# Fitting a nanobody to an FMN reductase-like protein

How does a binder grip a surface made largely of prolines, glycines, alanines and a few bigger nonpolar residues? It must cover greasy patches closely without stranding the polar backbone between them. This is the problem posed by a site on an NADPH-dependent FMN reductase-like domain-containing protein from Methanobrevibacter. All structures and binding outcomes here are computed predictions, not assay results.

Target sequence: MFTYILNMSKYIIVTGSPRVGANSDAIAEFIKESLGTNDVEIWNIYEKDYTYCHADNACKELGHCSIDDDATDLVADLKEADGAFLISPIYFGRLPGPVYTIIDRFYGVFNPAKGLDVPSPDKKIGFVLTMGGDEEAVKNAEPVAAQAGFAFSVVGFGASDSVILGGNNDPTAFANSDEEQAKVKTLVDWML

Starting nanobody: QVQLQESGGGLVQAGGSLRLSCAASGSISSFQRIGWYRQAPGKQRELVAVILLGEPIYADSVKGRFTISRDNAKNTVYLQMDSLRPEDTAVYYCNALKVEGSLRAYWGQGTQVTVSS

The predicted pose of the binder on its target:
């Protein structure tokens, strides 16, 4: 009798909100449930121990970052993942500082001289961004997602897409919004 | 949707030269990264040469032997390969990254380069 080996895709959900129990947690759980039986890790950047890139370029000789912290593990996990999501508020028309600190750590695997990872259109990064404001404010956030998407290509992502949700301080807002849940579900369907 | 089509591959003796072309269906001046990757049998795909944000970058294994260039008017990227070695034998792929609201990676179908000793 043949035994099936189930291939499960690996997904990482990175959350970039400092508030515990906030909408970002509800969004992360909704995405995890929508990904079904796949292997999903939720990684909250505010609950981890890491530092900014030291810009010492040791990685160019080593082939990996010389710093060994939680960001080093996340970058390695992102390289091996089949897909990822970033859930983050937009502050002042940009991602929060800790999110950019993580993105700067991608420099540790950026090494064209030694064969940079190849961006694949099948390896996707989805952005769920929360912000307030009118339609013009939302338009101004689109370049933020695009810039972050380009940075993720360093760890092998070849496609990105995004949804923008309202900037709501009510921690139950996402859980009570069929419309926002449908937007996020569409992003998950695109991922799969 | 961007289409990329490679041409110029073939069989060549060691020490010889080939020029690969990658024709794009849209403007290449808008790509954040465009260039060449290769994959030998049983090996992972690896970067050969790219133009990243306008700057040519080479893998150490080809630096000084290969030259990447582009012609924006023809929407074509070239890889001039000189002093070819048997270890350069691979399928060569054109790749582009375009960011227009979202990141998209595009790949050509590849062209075989075989370097005989």
């Amino acid at each position: 009798m043949f035994t099936y080996i189930l291939n499960m895709s690996k997904y990482i959900i990175v959350t970039g909100s400092p508030r515990v129990g906030a909408n970002s947690d509800a969004i992360a759980e909704f995405i995890k449930e929508s990904l079904g039986t796949n292997d999903v890790e939720i990684w909250n950047i505010y609950e981890k121990d890491y530092t900014y890139c030291h810009a010492d370029n040791a990685c160019k000789e080593l082939g990996h970052c010389s710093i060994d912290d939680d960001a080093t593990d996340l970058v390695a996990d992102l390289k091996e993942a089949d897909g990822a999501f970033l859930i983050s508020p937009i502050y002042f028309g940009r991602l929060p500082g800790p999110v950019y600190t993580i993105i700067d750590r991608f420099y540790g695997v950026f090494n064209p001289a030694k064969g940079l990872d190849v961006p694949s259109p099948d390896k996707k990064i989805g952005f769920v961004l929360t912000m307030g404001g009118d339609e013009e404010a939302v338009k101004n956030a689109e370049p933020v997602a695009a810039q972050a998407g380009f940075a993720f290509s360093v760890v092998g992502f070849g496609a990105s897409d995004s949804v923008i949700l309202g900037g709501n301080n009510d921690p139950t807002a996402f859980a009570n919004s069929d419309e926002e849940q449908a937007k996020v579900k569409t992003l998950v369907d695109w991922m799969l | 949707q961007v289409q990329l089509q490679e041409s110029g591959g073939g069989l060549v003796q060691a020490g010889g030269s080939l020029r690969l072309s990658c024709a794009a269906s849209g403007s290449i001046s808008s790509f954040q990264r465009i260039g060449w990757y290769r994959q030998a049998p049983g090996k992972q795909r690896e970067l050969v040469a790219v133009i990243l944000l306008g700057e040519p970058i080479y893998a150490d294994s080809v630096k000084g032997r290969f030259t990447i260039s582009r012609d924006n008017a023809k929407n074509t990227v070239y890889l001039q390969m000189d002093s070819l070695r048997p270890e350069d034998t691979a399928v060569y792929y054109c790749n582009a990254l375009k960011v227009e609201g979202s990141l998209r990676a595009y790949w050509g179908q590849g062209t075989q380069v075989t370097v005989s000793s």

Numbering is sequential along each chain, not by an antibody scheme. Each trial mutates the reference, the best design so far. Mutated residues always belong to the nanobody, whose binding loops are CDR1, CDR2 and CDR3.

## CDR3 and its neighbors along the target strand

What follows from glycine in place of Leu52 in CDR2, with valine in place of Leu97, phenylalanine in place of Leu103 and serine in place of Ala105 in CDR3? The variant is predicted to bind worse. Phe103 spreads onto target Ser153 and Phe157, and Ser105 adds a hydrogen bond to target Gly158. However, Gly52 gives up target Phe110, and Val97 trades target Pro119 for Phe150. The lost nonpolar cover may outweigh the gains.

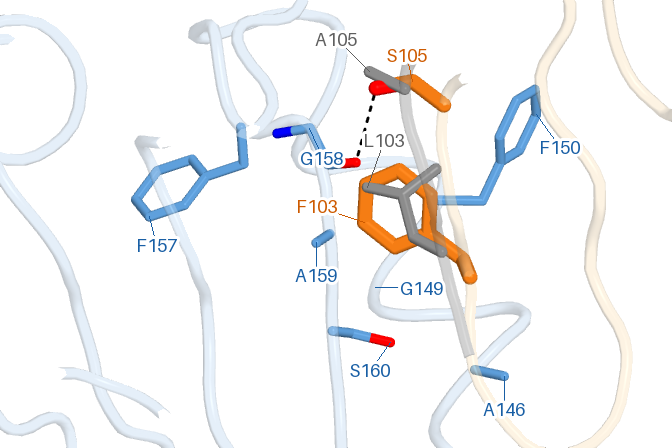
Phenylalanine in place of Leu103 and serine in place of Ala105 near target Phe150 and Gly158, with old side chains gray, new ones orange and target residues blue. Here and below, any dashes link polar atoms that lie close in one sampled model; only those that persist from model to model count as bonds in the text.

How does the design fare with leucine in place of Arg33 in CDR1 and asparagine in place of Gly101 in CDR3? It underperforms in silico. Asn101 settles against target Glu142, which glycine only grazes, but Leu33 loses arginine's contact with target Pro119. Either mutation could be responsible.

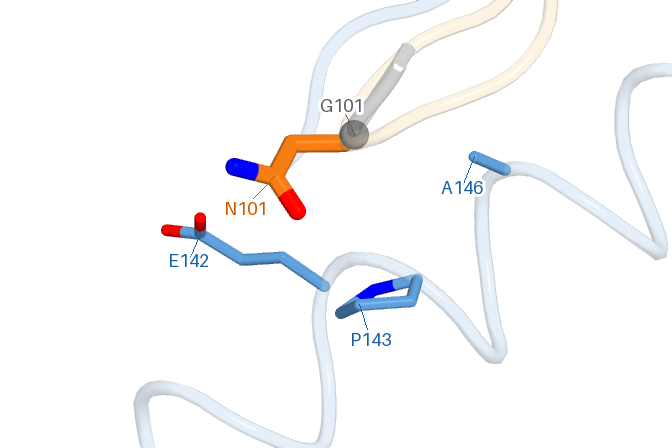
Asparagine in place of Gly101, with target Glu142, Pro143 and Ala146.

What about tyrosine in place of Ser102 and aspartate in place of Ala105? This is a far poorer predicted binder, with no reliable placement on the target. In the reference, Ser102 hydrogen-bonds to the backbone of target Ser160, and Ala105 lies against target Gly158. A bulky ring or a partly buried charge could disturb that close fit.

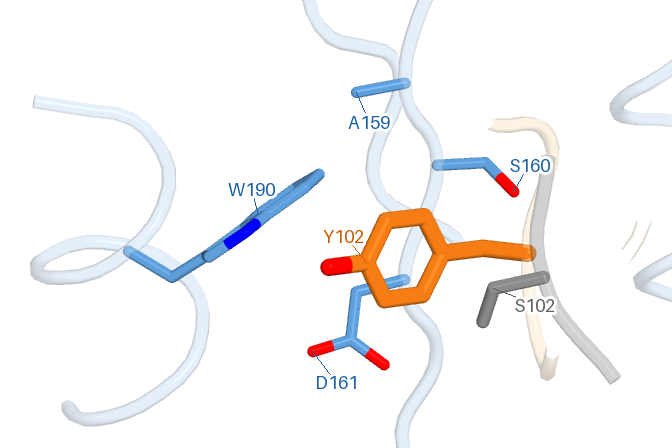
Tyrosine in place of Ser102, overlaid on the earlier design's pose, with target Ser160, Asp161 and Trp190.

What do methionine in place of Ile57 in CDR2 and valine in place of Ala105 do? The pair outperforms in silico and enters the reference. Met57 keeps target Pro112 and also reaches Phe110. Val105 retains the backbone hydrogen bond to target Gly158 while extending over Pro119, Ser120 and Pro121. Both plausibly fill spare nonpolar space, although binder Arg33 and Trp107 each lose a proline contact.

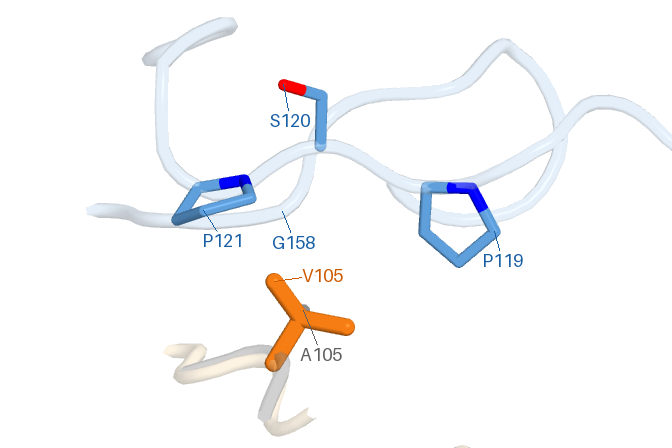
Valine in place of Ala105, with target Pro119, Ser120, Pro121 and Gly158.

## Around target Phe150 and the Pro112 helix

What happens with leucine in place of Gln32 in CDR1, phenylalanine in place of Tyr58 in CDR2, and histidine in place of Leu97 and phenylalanine in place of Val99 in CDR3? The design is predicted to bind far worse, and its pose is uncertain. In the reference, Gln32 and Val99 rest on target Phe150 and Leu97 on Pro119, while Tyr58 is peripheral. Rigid rings may fit poorly where aliphatic side chains sat.

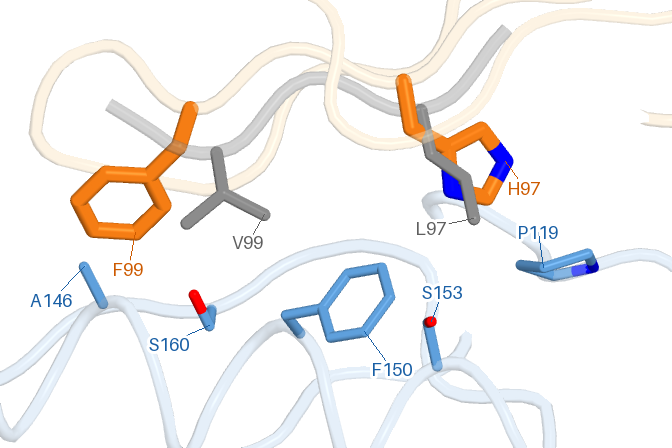
Phenylalanine in place of Val99 and histidine in place of Leu97, with target Pro119, Ala146 and Phe150.

And with valine in place of Arg33, tyrosine in place of Leu53 and tryptophan in place of Ala59 (both CDR2), plus serine in place of Leu103? The variant underperforms badly in silico and finds no dependable pose. The first three positions have little contact in the reference, whereas Leu103 lies across target Gly149, Gly158 and Ala159. Losing that cover is one likely cost, and the added bulk could be another.

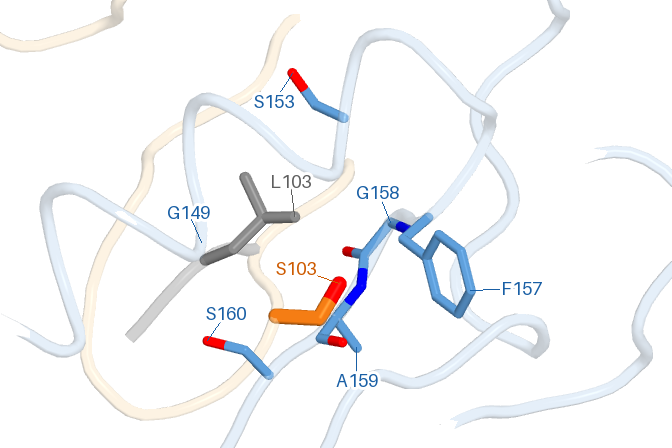
Serine in place of Leu103, overlaid on the earlier design's pose, with target Gly149, Gly158 and Ala159.

What is the effect of glutamine in place of Arg33 and valine in place of Ala59? The result is a better predicted binder and becomes the reference. Gln33 makes no lasting contact, where arginine was only brushing the target. Val59 extends alanine's light touch on target Pro112 and Ala113 to Lys114 and Gly115, and framework Leu47 now rests on Gly115. These small shifts do not clearly explain the gain.

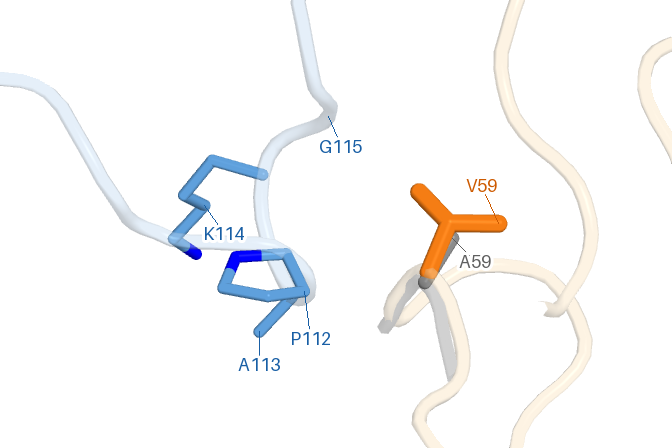
Valine in place of Ala59, with target Pro112, Ala113, Lys114 and Gly115.

## Between the proline loop and the strand

Where do leucine in place of Tyr58 and tryptophan in place of Val105 leave the design? It is predicted to bind far worse, with no trustworthy pose. Tyr58 only skims the target, but Val105 sits between the target's proline loop and Gly158, a space probably too small for an indole ring.

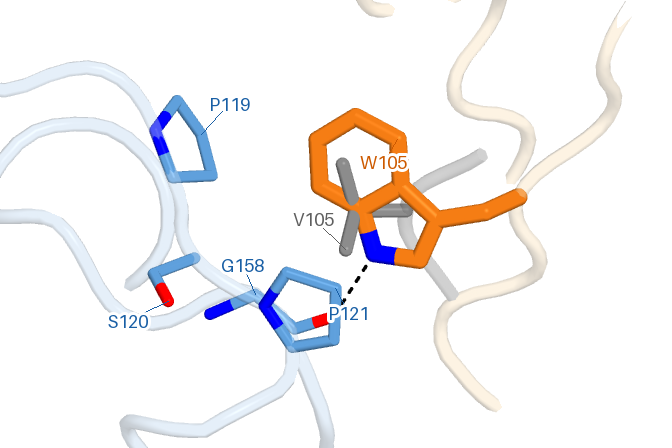
Tryptophan in place of Val105, with target Pro119, Pro121 and Gly158.

What comes of glutamine in place of Leu52, phenylalanine in place of Tyr58, valine in place of Leu97 and valine in place of Leu103? Again the variant is a much poorer predicted binder and lacks a convincing pose. All three leucines touch target Phe150 in the reference, so making one polar and shortening the others may strip its nonpolar cover.

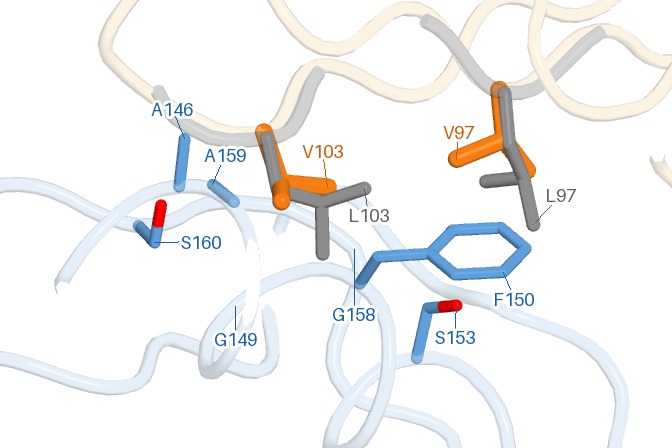
Valine in place of Leu103 and of Leu97, with target Gly149, Phe150 and Ser153.

How about threonine in place of Gln32, threonine in place of Val99, valine in place of Leu103 and isoleucine in place of Arg104 in CDR3? This set underperforms by a wide margin in silico. Both threonines still touch target Phe150, but Thr99 loses Ala146. Val103 keeps its backbone bonds to target Ser160 yet falls short of Phe150, and Ile104 lacks arginine's hydrogen bond to Ser160. Binder Leu97 also slips off Pro119 and Phe150, suggesting a broadly loosened loop.

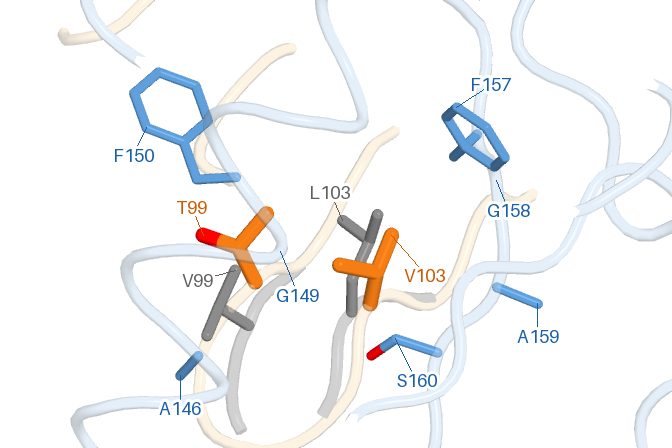
Valine in place of Leu103 and threonine in place of Val99, with target Ala146, Phe150 and Ser160.

What results from phenylalanine in place of Leu97 and alanine in place of Val105? Binding is predicted to be far worse. Phe97 keeps leucine's partners and adds target Ser153, but Ala105 retreats from the proline loop, holding only Gly158. Binder Leu53 and Met57 also lose their contacts with target phenylalanines. This fits a useful role for valine, though the new ring may share the blame.

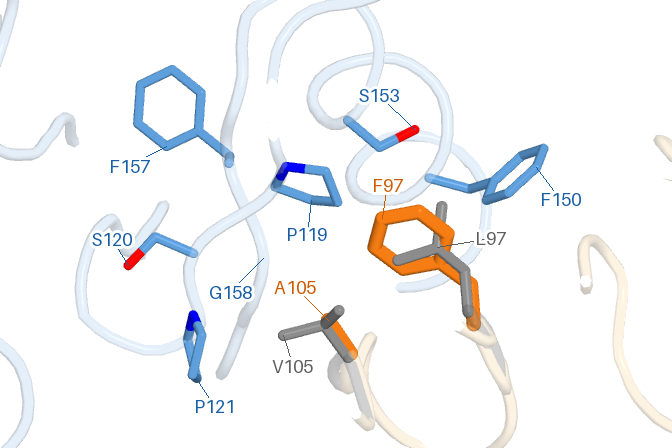
Alanine in place of Val105 and phenylalanine in place of Leu97, with target Pro119, Pro121, Phe150 and Gly158.

What do serine in place of Asn95, at the base of CDR3, and tyrosine in place of Leu103 bring? The variant performs about the same in silico, and the reference stays. Ser95 drops a faint contact with target Pro119. Tyr103 keeps leucine's contacts, reaches target Ser153 and hydrogen-bonds to the Phe157 backbone. A ring evidently can fit here, but lost contacts at binder Tyr37, Leu53 and Trp107 may offset any benefit.

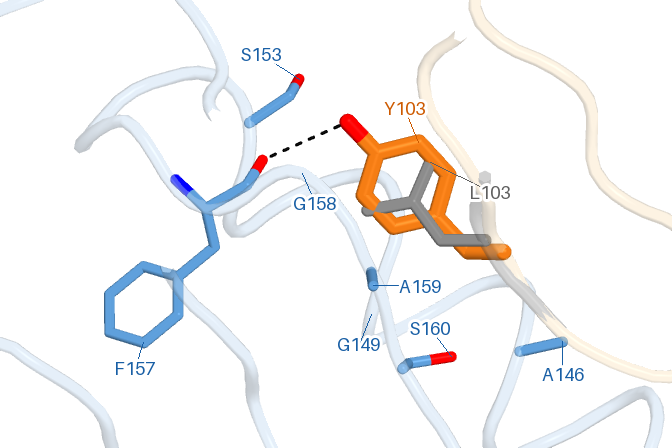
Tyrosine in place of Leu103, with target Ser153, Phe157 and Ser160.

How do leucine in place of Tyr58 and asparagine in place of Val105 compare with the reference? They give a poorer predicted binder. Leu58 stays peripheral. Asn105 hydrogen-bonds to the backbone of target Pro119 and Gly158, but loses Ser120, Pro121 and the backbone pairing with Gly158. Polar bonds seem a poor exchange for valine's fit. Since the Trp105 variant also carries Leu58, its steeper fall points to tryptophan.

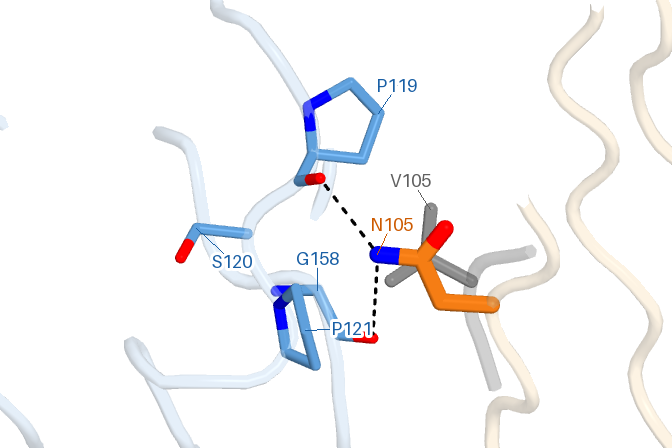
Asparagine in place of Val105, with target Pro119, Pro121 and Gly158.

## CDR2 and the bend of CDR3

What changes with aspartate in place of Leu52 and isoleucine in place of Val59? The design is predicted to bind worse. Ile59 skims the same residues as valine, while Asp52 abandons target Phe110 and Phe150, and binder Leu53 also leaves Phe150. A carboxylate is probably a poor partner for these aromatic rings.

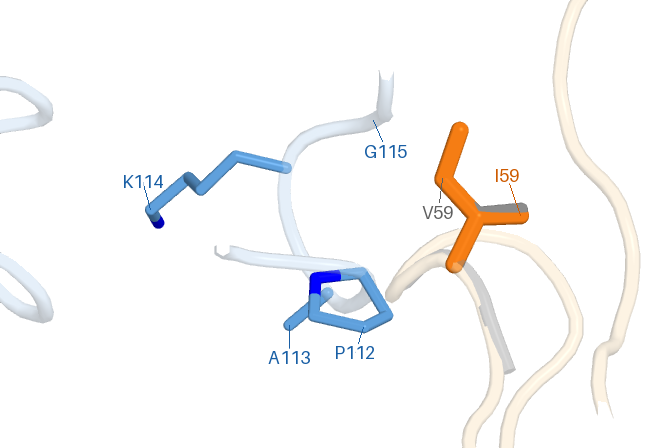
Isoleucine in place of Val59, with target Pro112, Ala113, Lys114 and Gly115.

What happens with leucine in place of Phe31 in CDR1 and, in CDR3, aspartate in place of Glu100, lysine in place of Gly101 and glycine in place of Ser102? The variant outperforms in silico, and all four mutations carry forward. Position 31 remains without steady contact, and the other three only graze the target around Ala146. The contacts offer no explanation, though glycine might ease the loop's turn.

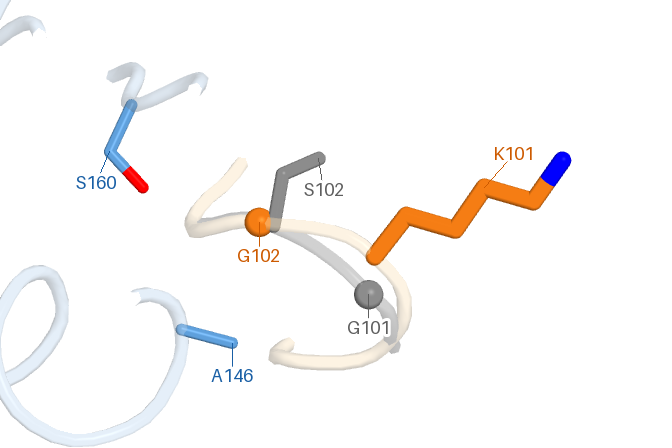
Lysine in place of Gly101 and glycine in place of Ser102, with target Ala146 and Ser160.

What about isoleucine in place of Leu103 and arginine in place of Val105? This is a far poorer predicted binder. Ile103 loses target Phe150, Ser153 and the backbone pairing with Ser160. Arg105 touches only target Pro119, giving up the bond to Gly158, and binder Tyr37, Arg45 and Leu97 lose contacts with the proline loop. Branching near the backbone at 103 and a long, charged side chain at 105 could both pry CDR3 from the strand.

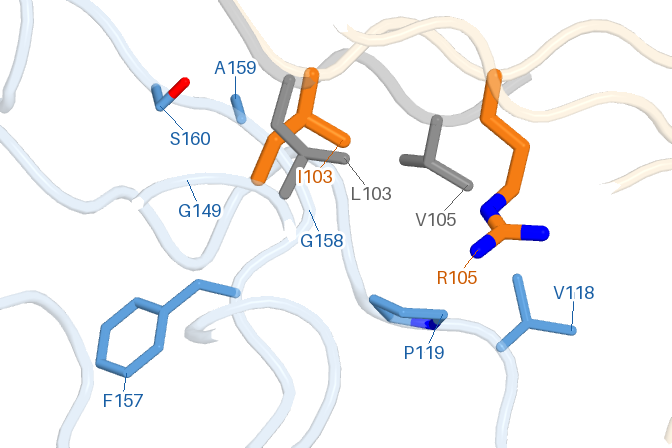
Isoleucine in place of Leu103 and arginine in place of Val105, with target Pro119, Gly158 and Ser160.

## The whole interface

The best design carries Leu31, Gln33, Met57, Val59, Asp100, Lys101, Gly102 and Val105. It is predicted to bind far better than the starting nanobody, with a confidently modelled interface.

Final sequence: QVQLQESGGGLVQAGGSLRLSCAASGSISSLQQIGWYRQAPGKQRELVAVILLGEPMYVDSVKGRFTISRDNAKNTVYLQMDSLRPEDTAVYYCNALKVDKGLRVYWGQGTQVTVSS

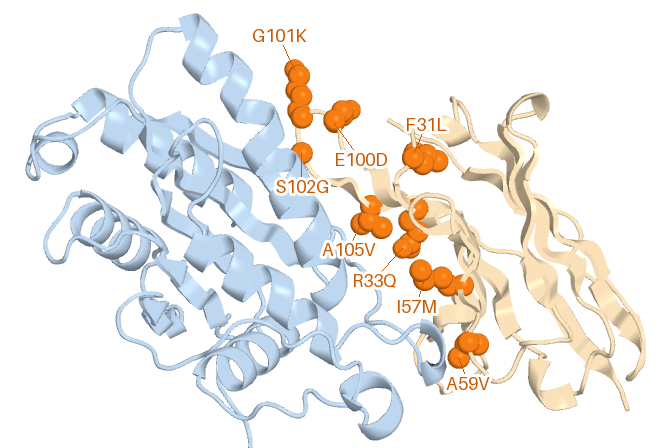
The final complex, with the target pale blue, the binder pale orange and side chains that differ from the start as orange spheres.

Because mutations come in groups, preferences at single positions are inferences. The predictions favor a CDR3 that pairs its backbone with target Gly158 and Ser160, assisted by a hydrogen bond from binder Arg104. Position 103 suits leucine, which reaches target Phe150, and tolerates tyrosine. Position 105 suits a compact nonpolar side chain, with valine spanning the gap to the proline loop.

They also favor aliphatic cover for target Phe110, Phe150 and Pro119, supplied by binder Leu52, Leu53, Met57, Leu97 and Val99. The framework contributes too: Tyr37, Arg45 and Trp107 meet target Val118, Leu47 covers target Pro112, and Asp60 forms a salt bridge with target Lys114.

The predictions argue against glycine or polar residues at 52, replacing Leu97 or Val99, small or beta-branched residues at 103, and bulky, polar or charged ones at 105. Extra hydrogen bonds do not appear to repay the loss of a close nonpolar fit.